The starting design is a 76-residue helical minibinder that lays its first two helices against its target, a Thoeris anti-defense 2-like domain-containing protein. All structures and effects described here are computed predictions, not measurements, and real binding may differ.

Target sequence: MKKYIGTKQIEAEPMTLGEACSKGLVKSEIEENESYKLGYHTRTEYGYESWSPKKLFEESYREVKEETPICFGDAIDVLKQGGAIRRKGWNGKGLMVFKQVPAHIESDVIPKMQSLPQSAKDLILKGKGFIDYTSQCLIYNENTGRADSWVPSISDVFAEDWEIVK

Starting binder: SSAEVRRQVEALYDEGHRRYLAALRRARRRGGRRGRRRRRRIQALQGEYFRAAMIYELTGDQSYLEEAQRILAQVN

Backbone model:
């Protein structure tokens, strides 16, 4: 069988197996010594409701803490959607990260670009004659207007103090 | 602290398991309509108790620890 990773958000609240049975979320009969079993009432975005054991649920899901703080994976999703992100640990330095959108630059535009030296323009025009900018990230300082290329460090990747810039 | 919350949560789970199971077994030994009514009440309290304990585990909010303790006091 092929392996899959879940990608959908789910709503949940604490609920014992006993309560889940009384609410009709679980159809099987249970013994009295099982009614205390810890878990979650779950609801999918399409409205399916069920119950999941605590350990299984907590191994599969983490709480979405909208705005802040979020993990790097959630921060990357924000970047993909055109948002800006920063670390709480940057301590108000006015730094934010955003993703540039891909762009195709035709040969008639290249001579007019202010962002490239003439030598680069000449070399590109001798070759393919176009530029395909792929996705890349910038870190921007709102206090100075400076933008630098940005790649995450390994500590950034495992950080859990990411915030969405508003 | 996180360690204090974990210690308290483990105590809540252990105490709740022991006391609600014993209460359910006592109600079953009584039998009849009174036993069934008592079991339903105990199961409702059990559900509320463990829900409060789990919310305390998730949040560290002392009000949920106090709620769990209040609910446990109602089992006889």
């Amino acid at each position: 069988m092929k392996k899959y990773i879940g990608t959908k958000q789910i709503e949940a609240e604490p609920m014992t197996l006993g309560e889940a049975c009384s609410k009709g979320l679980v159809k099987s009969e249970i013994e009295e010594n099982e009614s205390y079993k810890l878990g979650y009432h779950t609801r999918t975005e399409y409205g399916y409701e069920s119950w999941s054991p605590k350990k299984l649920f907590e191994e599969s899901y983490r709480e979405v803490k909208e705005e802040t703080p979020i993990c790097f994976g959630d921060a990357i999703d924000v970047l993909k959607q055109g948002g800006a992100i920063r670390r709480k640990g940057w301590n108000g330095k006015g730094l934010m990260v955003f993703k540039q959108v891909p762009a195709h630059i035709e040969s008639d535009v290249i001579p007019k670009m202010q962002s490239l030296p003439q030598s680069a323009k000449d070399l590109i025009l001798k070759g393919k004659g176009f530029i395909d900018y792929t996705s890349q990230c910038l870190i921007y300082n709102e206090n100075t207007g400076r933008a630098d290329s940005w790649v995450p460090s390994i500590s950034d990747v495992f950080a859990e103090d990411w915030e969405i810039v508003k | 602290s996180s360690a204090e919350v974990r210690r308290q949560v483990e105590a809540l789970y252990d105490e709740g398991h022991r006391r609600y199971l014993a209460a359910l077994r006592r109600a079953r030994r009584r039998g009849g309509r009174r036993g069934r009514r008592r079991r339903r009440r105990i199961q409702a309290l059990q559900g509320e108790y463990f829900r409060a304990a789990m919310i305390y585990e998730l949040t560290g909010d002392q009000s949920y620890l106090e709620e769990a303790q209040r609910i446990l006091a109602q089992v006889n």

Along the binder's first helix, Tyr13, His17, Leu21 and Leu24 rest against target Leu38, Tyr36, Asn33 and Glu32, respectively. From the second helix, Gln46, Phe50 and Met54 cover a patch that includes target Tyr36, Leu38 and Pro14. Salt bridges tie binder Arg28 and Arg39 to target Glu32, binder Arg51 to target Glu19, and binder Glu57 to target Lys54. This design is the initial baseline, and an edit carries forward only if it improves on the baseline of the moment.

The first step introduces p.His17Ala into the first helix and produces no net change in predicted binding. Histidine lies against target Tyr36, and the much smaller alanine still reaches it. The imidazole ring seems dispensable in this setting, but with nothing gained, His17 stays.

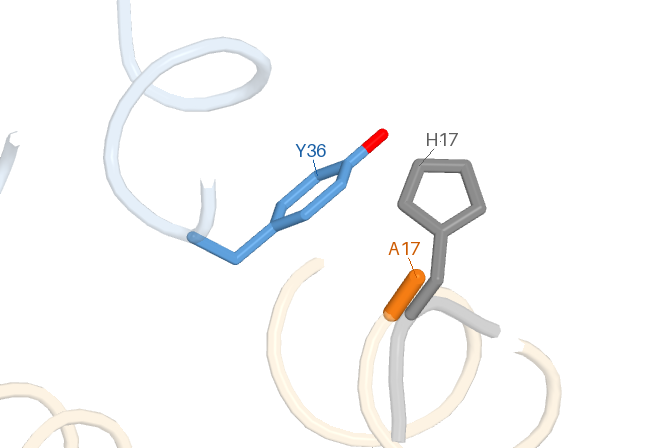
The p.His17Ala edit beside target Tyr36, with the old side chain in gray, the new one in orange and the target in blue. The close-ups each come from a single predicted structure, whose polar contacts are dashed; the discussion ignores those that don't recur across predictions.

Binding is next modelled for p.Gln46Met, in the second helix, and the edit helps. Glutamine hydrogen-bonds to target Ser35 and leans on Tyr36. Methionine gives up the hydrogen bond and packs against both, while binder Met54 trades target Tyr40 for Met15. A flexible, nonpolar side chain may suit the tyrosine ring better than an amide that is costly to strip of water. Met46 joins the baseline.

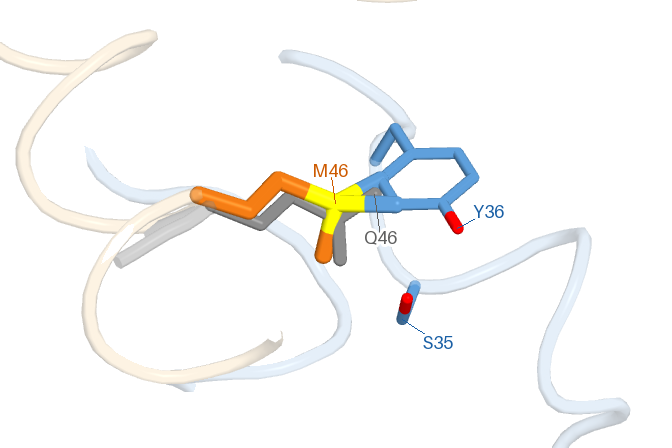
The p.Gln46Met edit with target Ser35 and Tyr36.

For the variant combining p.Phe50Ala and p.Met54Leu, the predicted result is a large loss relative to the baseline. Beforehand, binder Phe50 covers target Thr16, Tyr36 and Leu38, and Met54, a helical turn along, covers target Pro14, Met15 and Leu38. Afterward, the binder cannot be placed reliably. Lost nonpolar packing is a plausible cause, though this step cannot divide the blame. Both edits are dropped.

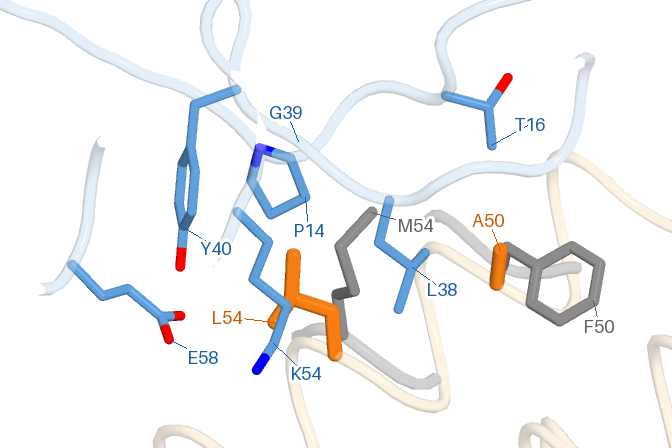
The p.Phe50Ala and p.Met54Leu edits among target residues including Pro14, Thr16, Leu38 and Tyr40.

Introduced into the baseline, p.Gln43Ser produces a loss in predicted binding. This second-helix glutamine only grazes target Glu32 and Ser35, and the shorter serine keeps just the faint contact with Ser35. Binder Met54 also slips from target Met15 back to Tyr40. Such small changes do not clearly explain the loss. Gln43 remains.

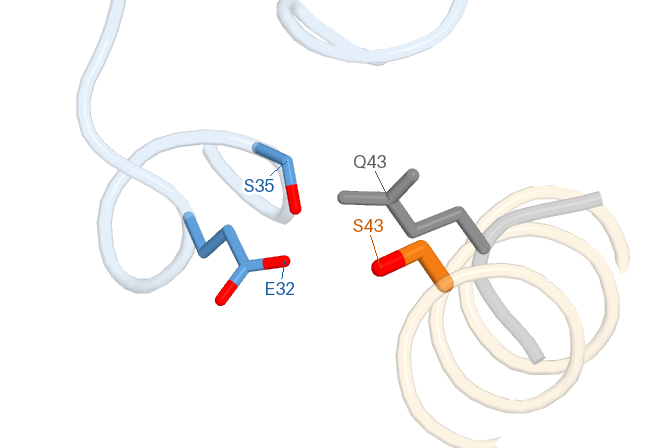
The p.Gln43Ser edit near target Glu32 and Ser35.

The next step evaluates p.Tyr20Leu, which badly hurts predicted binding. Tyr20 extends from the binder's first helix to target Tyr36, and with leucine there, no dependable bound arrangement emerges. Leucine is hydrophobic but lacks tyrosine's flat ring, reach and hydroxyl, so greasiness alone appears insufficient. The baseline keeps Tyr20.

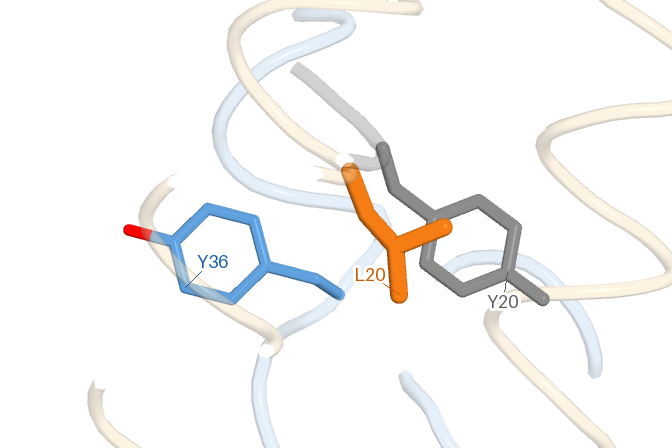
The p.Tyr20Leu edit next to target Tyr36.

With p.Leu58Lys, the computed result is weaker binding than the baseline's. Leucine, at the end of the second helix, lightly brushes target Pro14, Tyr40 and Glu58. Lysine forms a salt bridge with that glutamate, and binder Tyr20 picks up target Ser35. The charge pair looks attractive, but it may not repay the cost of drawing lysine out of water beside a partly nonpolar surface. The edit is set aside.

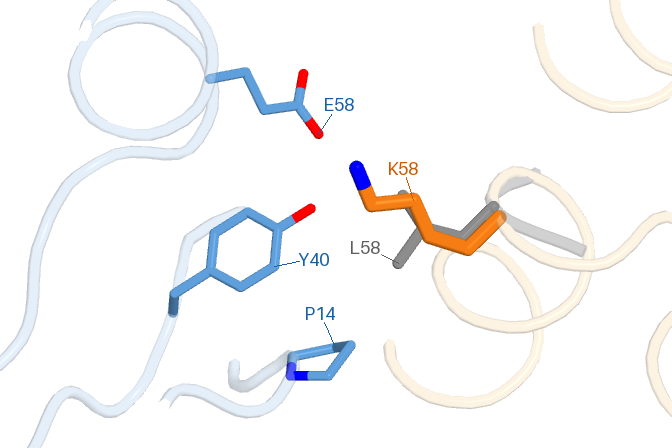
The p.Leu58Lys edit with target Pro14, Tyr40 and Glu58.

Placed in the baseline's second helix, p.Arg39Leu lowers predicted binding. Arginine makes a salt bridge with target Glu32, whereas leucine touches the glutamate without answering its charge. Binder Met54 again exchanges target Met15 for Tyr40. The likely lesson is that this acidic spot rewards a positive partner more than simple contact, and Arg39 is retained.

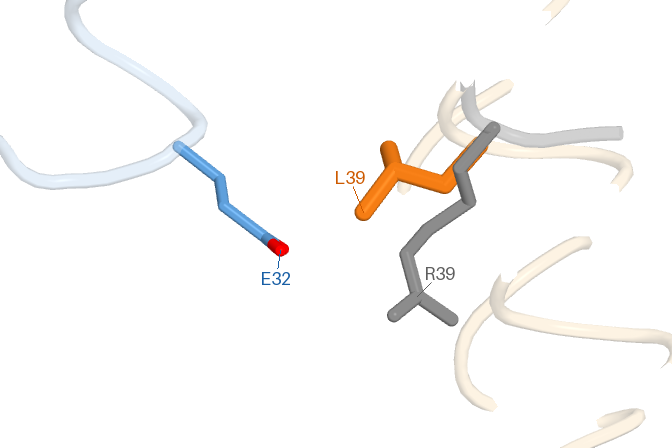
The p.Arg39Leu edit beside target Glu32.

Binding is then computed for p.Glu66Asp, which neither helps nor hurts. The position lies on the binder's third helix, where neither residue keeps up any contact with the target. Shortening a side chain there while preserving its charge presumably leaves the interface alone. The baseline is unchanged.

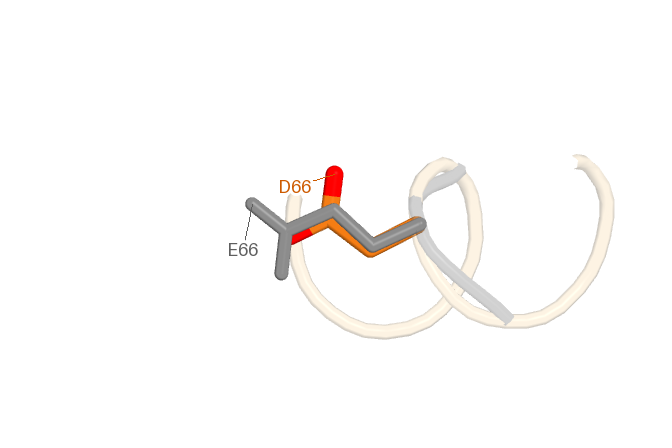
The p.Glu66Asp edit, with no target residue near enough to draw.

When p.Phe50Met is examined alone, the result is a steep fall in predicted binding. Phenylalanine spans target Thr16, Tyr36 and Leu38, but the methionine variant finds no convincing placement. Both side chains are nonpolar, so shape or rigidity may be the issue: a flexible chain could brace this patch less well. Phe50 stays for the next step.

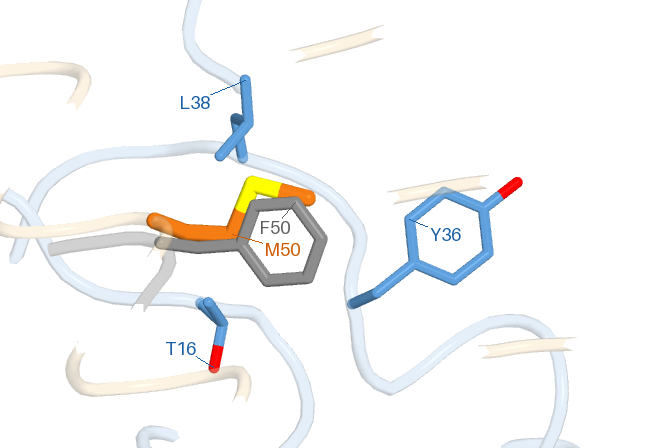
The p.Phe50Met edit with target Thr16, Tyr36 and Leu38.

Introduced together, p.Arg51Phe and p.Met54Tyr produce a large loss in expected binding. In the baseline, Arg51 rests on target Pro14 and pairs with Glu19, while binder Met54 fits against target Pro14, Met15 and Leu38. With two new rings on the second helix, the binder's position becomes uncertain. A missing salt bridge, crowding or both could be responsible, and neither edit is kept.

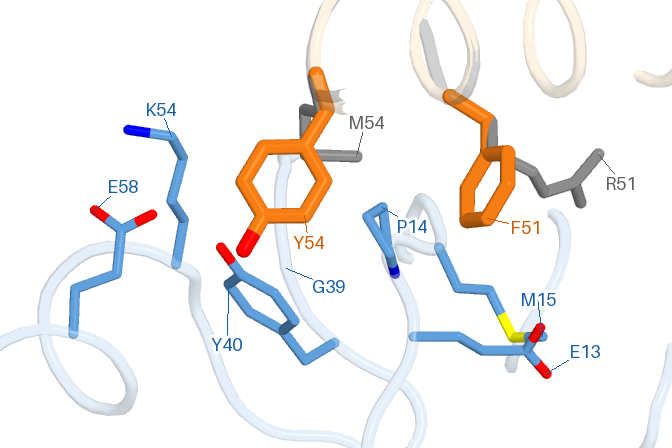
The p.Arg51Phe and p.Met54Tyr variant laid onto the earlier design's pose, near target residues including Glu13, Pro14, Met15 and Tyr40.

The following step tests p.Ile55Trp, which improves predicted binding. Isoleucine, on the second helix, scarcely reaches target Pro14, whereas tryptophan lies against both Glu13 and Pro14. Binder Leu58 also settles onto that proline, and Met54 swaps target Met15 for Tyr40. Aromatic faces often stack well on proline rings, which may outweigh a new close approach between the negative charges of binder Glu57 and target Glu58. Trp55 is carried forward alongside Met46.

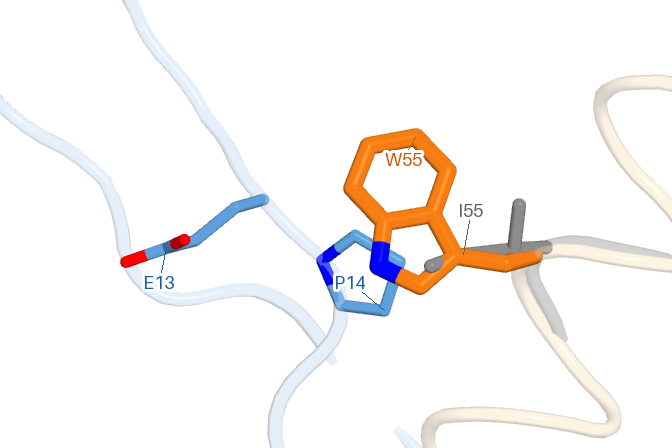
The p.Ile55Trp edit with target Glu13 and Pro14.

For p.Leu12Val together with p.Phe50Val, the modelled result is a gain in binding over the baseline. Binder Val12 just reaches target Tyr36, where leucine had no lasting contact, and Val50 keeps phenylalanine's target partners, Thr16, Tyr36 and Leu38. Binder Tyr13 and His17 both gain backbone hydrogen bonds to target Tyr36, and Tyr13 also meets target Lys54. Meanwhile, binder Arg51 leaves target Pro14, and binder Met54 leaves target Leu38.

Compact, branched valine may let the first helix sit closer while offering a firmer surface than methionine did at position 50. Neither edit is tested alone, so the gain belongs to the pair, and both enter the baseline.

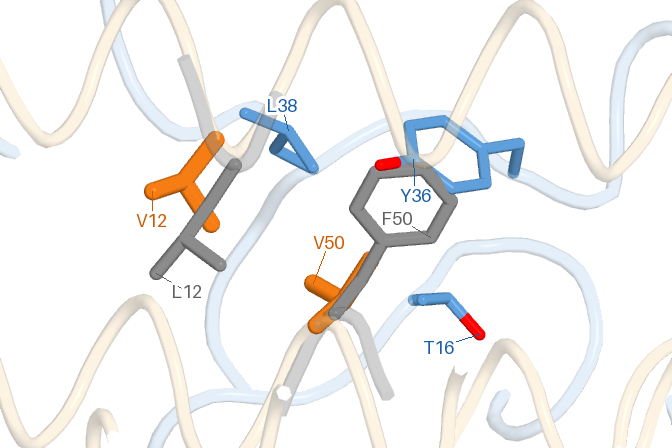
The p.Leu12Val and p.Phe50Val edits with target Thr16, Tyr36 and Leu38.

Made alone in this baseline, p.Arg51Phe produces a large drop in predicted binding. Arginine pairs with target Glu19, despite sitting near the target's positive Lys23, and the phenylalanine variant has no well-defined binding position. This time the loss traces to one edit, suggesting that the salt bridge is worth more than relief from the nearby like charge, or that a ring fits poorly. Arg51 stays.

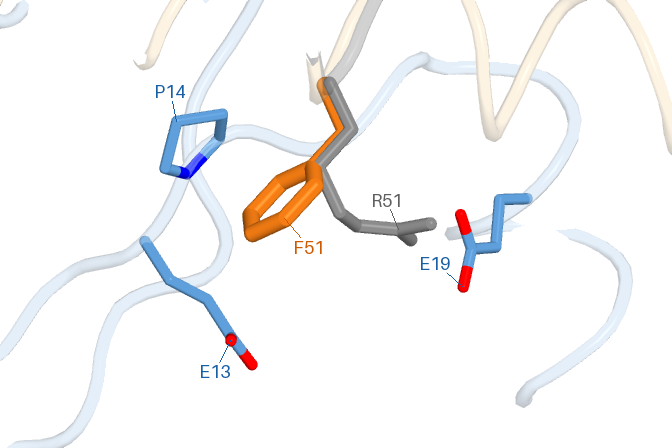
The p.Arg51Phe variant laid onto the earlier design's pose, with target Glu13, Pro14 and Glu19.

Binding is modelled again for p.His17Ala, and in the current baseline it hurts severely. His17 now has a backbone hydrogen bond to target Tyr36 as well as packing against it, and the alanine variant cannot be positioned with any certainty. The same edit was neutral in the starting design. The intervening edits seem to have made the interface depend on this histidine, a reminder that tolerance depends on context. His17 is kept.

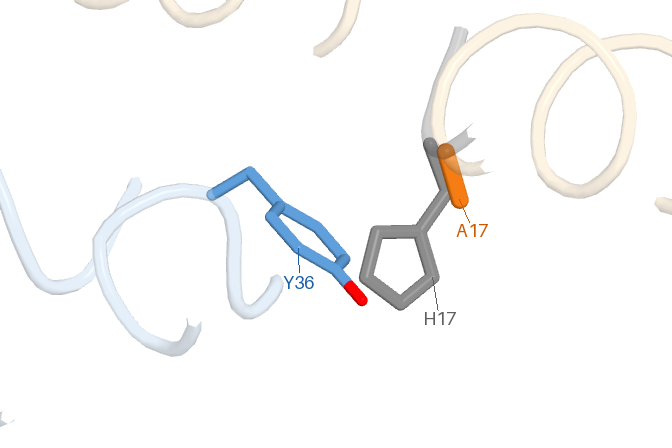
The p.His17Ala edit in the updated baseline, beside target Tyr36.

For p.His17Val combined with p.Val50Trp, predicted binding falls far below the baseline. Binder Val17 still touches target Tyr36, and Trp50 still covers target Thr16, Tyr36 and Leu38. Elsewhere, binder Tyr13 loses its backbone hydrogen bond to target Tyr36, binder Met46 loses contact with that tyrosine, and binder Arg28 loses a hydrogen bond to target Asn33. New contacts from binder Tyr20 to target Ser35 and binder Arg51 to target Pro14 apparently do not compensate. Tryptophan may wedge the surfaces apart, but removing His17 could also explain the loss. Neither edit is adopted.

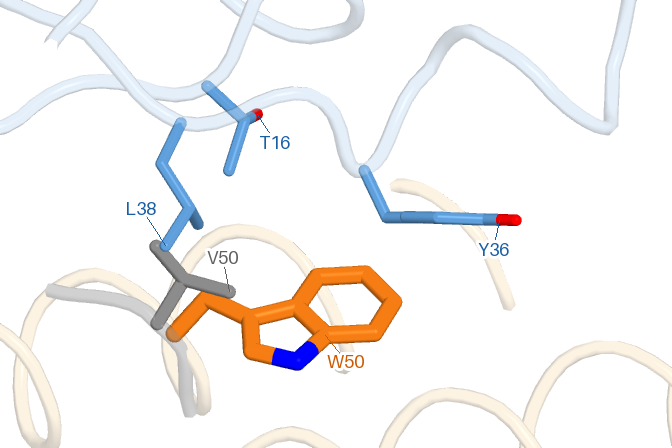
The p.Val50Trp edit with target Thr16, Tyr36 and Leu38.

The best design overall carries p.Leu12Val, p.Gln46Met, p.Phe50Val and p.Ile55Trp. It is predicted to bind far better than the starting design, through a confidently modelled interface.

Final binder: SSAEVRRQVEAVYDEGHRRYLAALRRARRRGGRRGRRRRRRIQALMGEYVRAAMWYELTGDQSYLEEAQRILAQVN

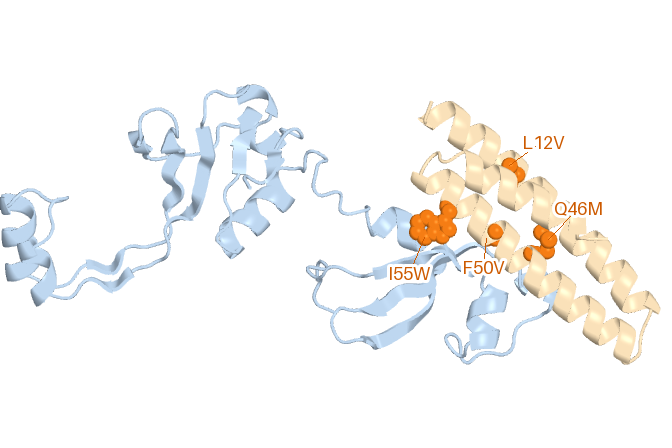
The whole final complex, with the target in pale blue, the binder in pale orange and side chains that differ from the start as orange spheres.

The predictions favor a binder that surrounds target Tyr36 with well-fitted side chains: Tyr13, His17 and Tyr20 from the first helix, and nonpolar Met46 and Val50 from the second. Binder position 50 is selective, doing best with compact valine when Val12 accompanies it. Around target Pro14, the favored arrangement is a broad aromatic at binder position 55, with Met54 and Leu58 alongside. The target's Glu32 and Glu19 are best met by positive partners, binder Arg39 and Arg51.

The same predictions argue against making those arginines hydrophobic, shortening binder Gln43 to serine, or placing leucine at 20, methionine at 50 or lysine at 58. Alanine and tryptophan at 50 are suspect too, though each appears only in a paired edit. Once the other favored edits are in place, His17 should be left intact.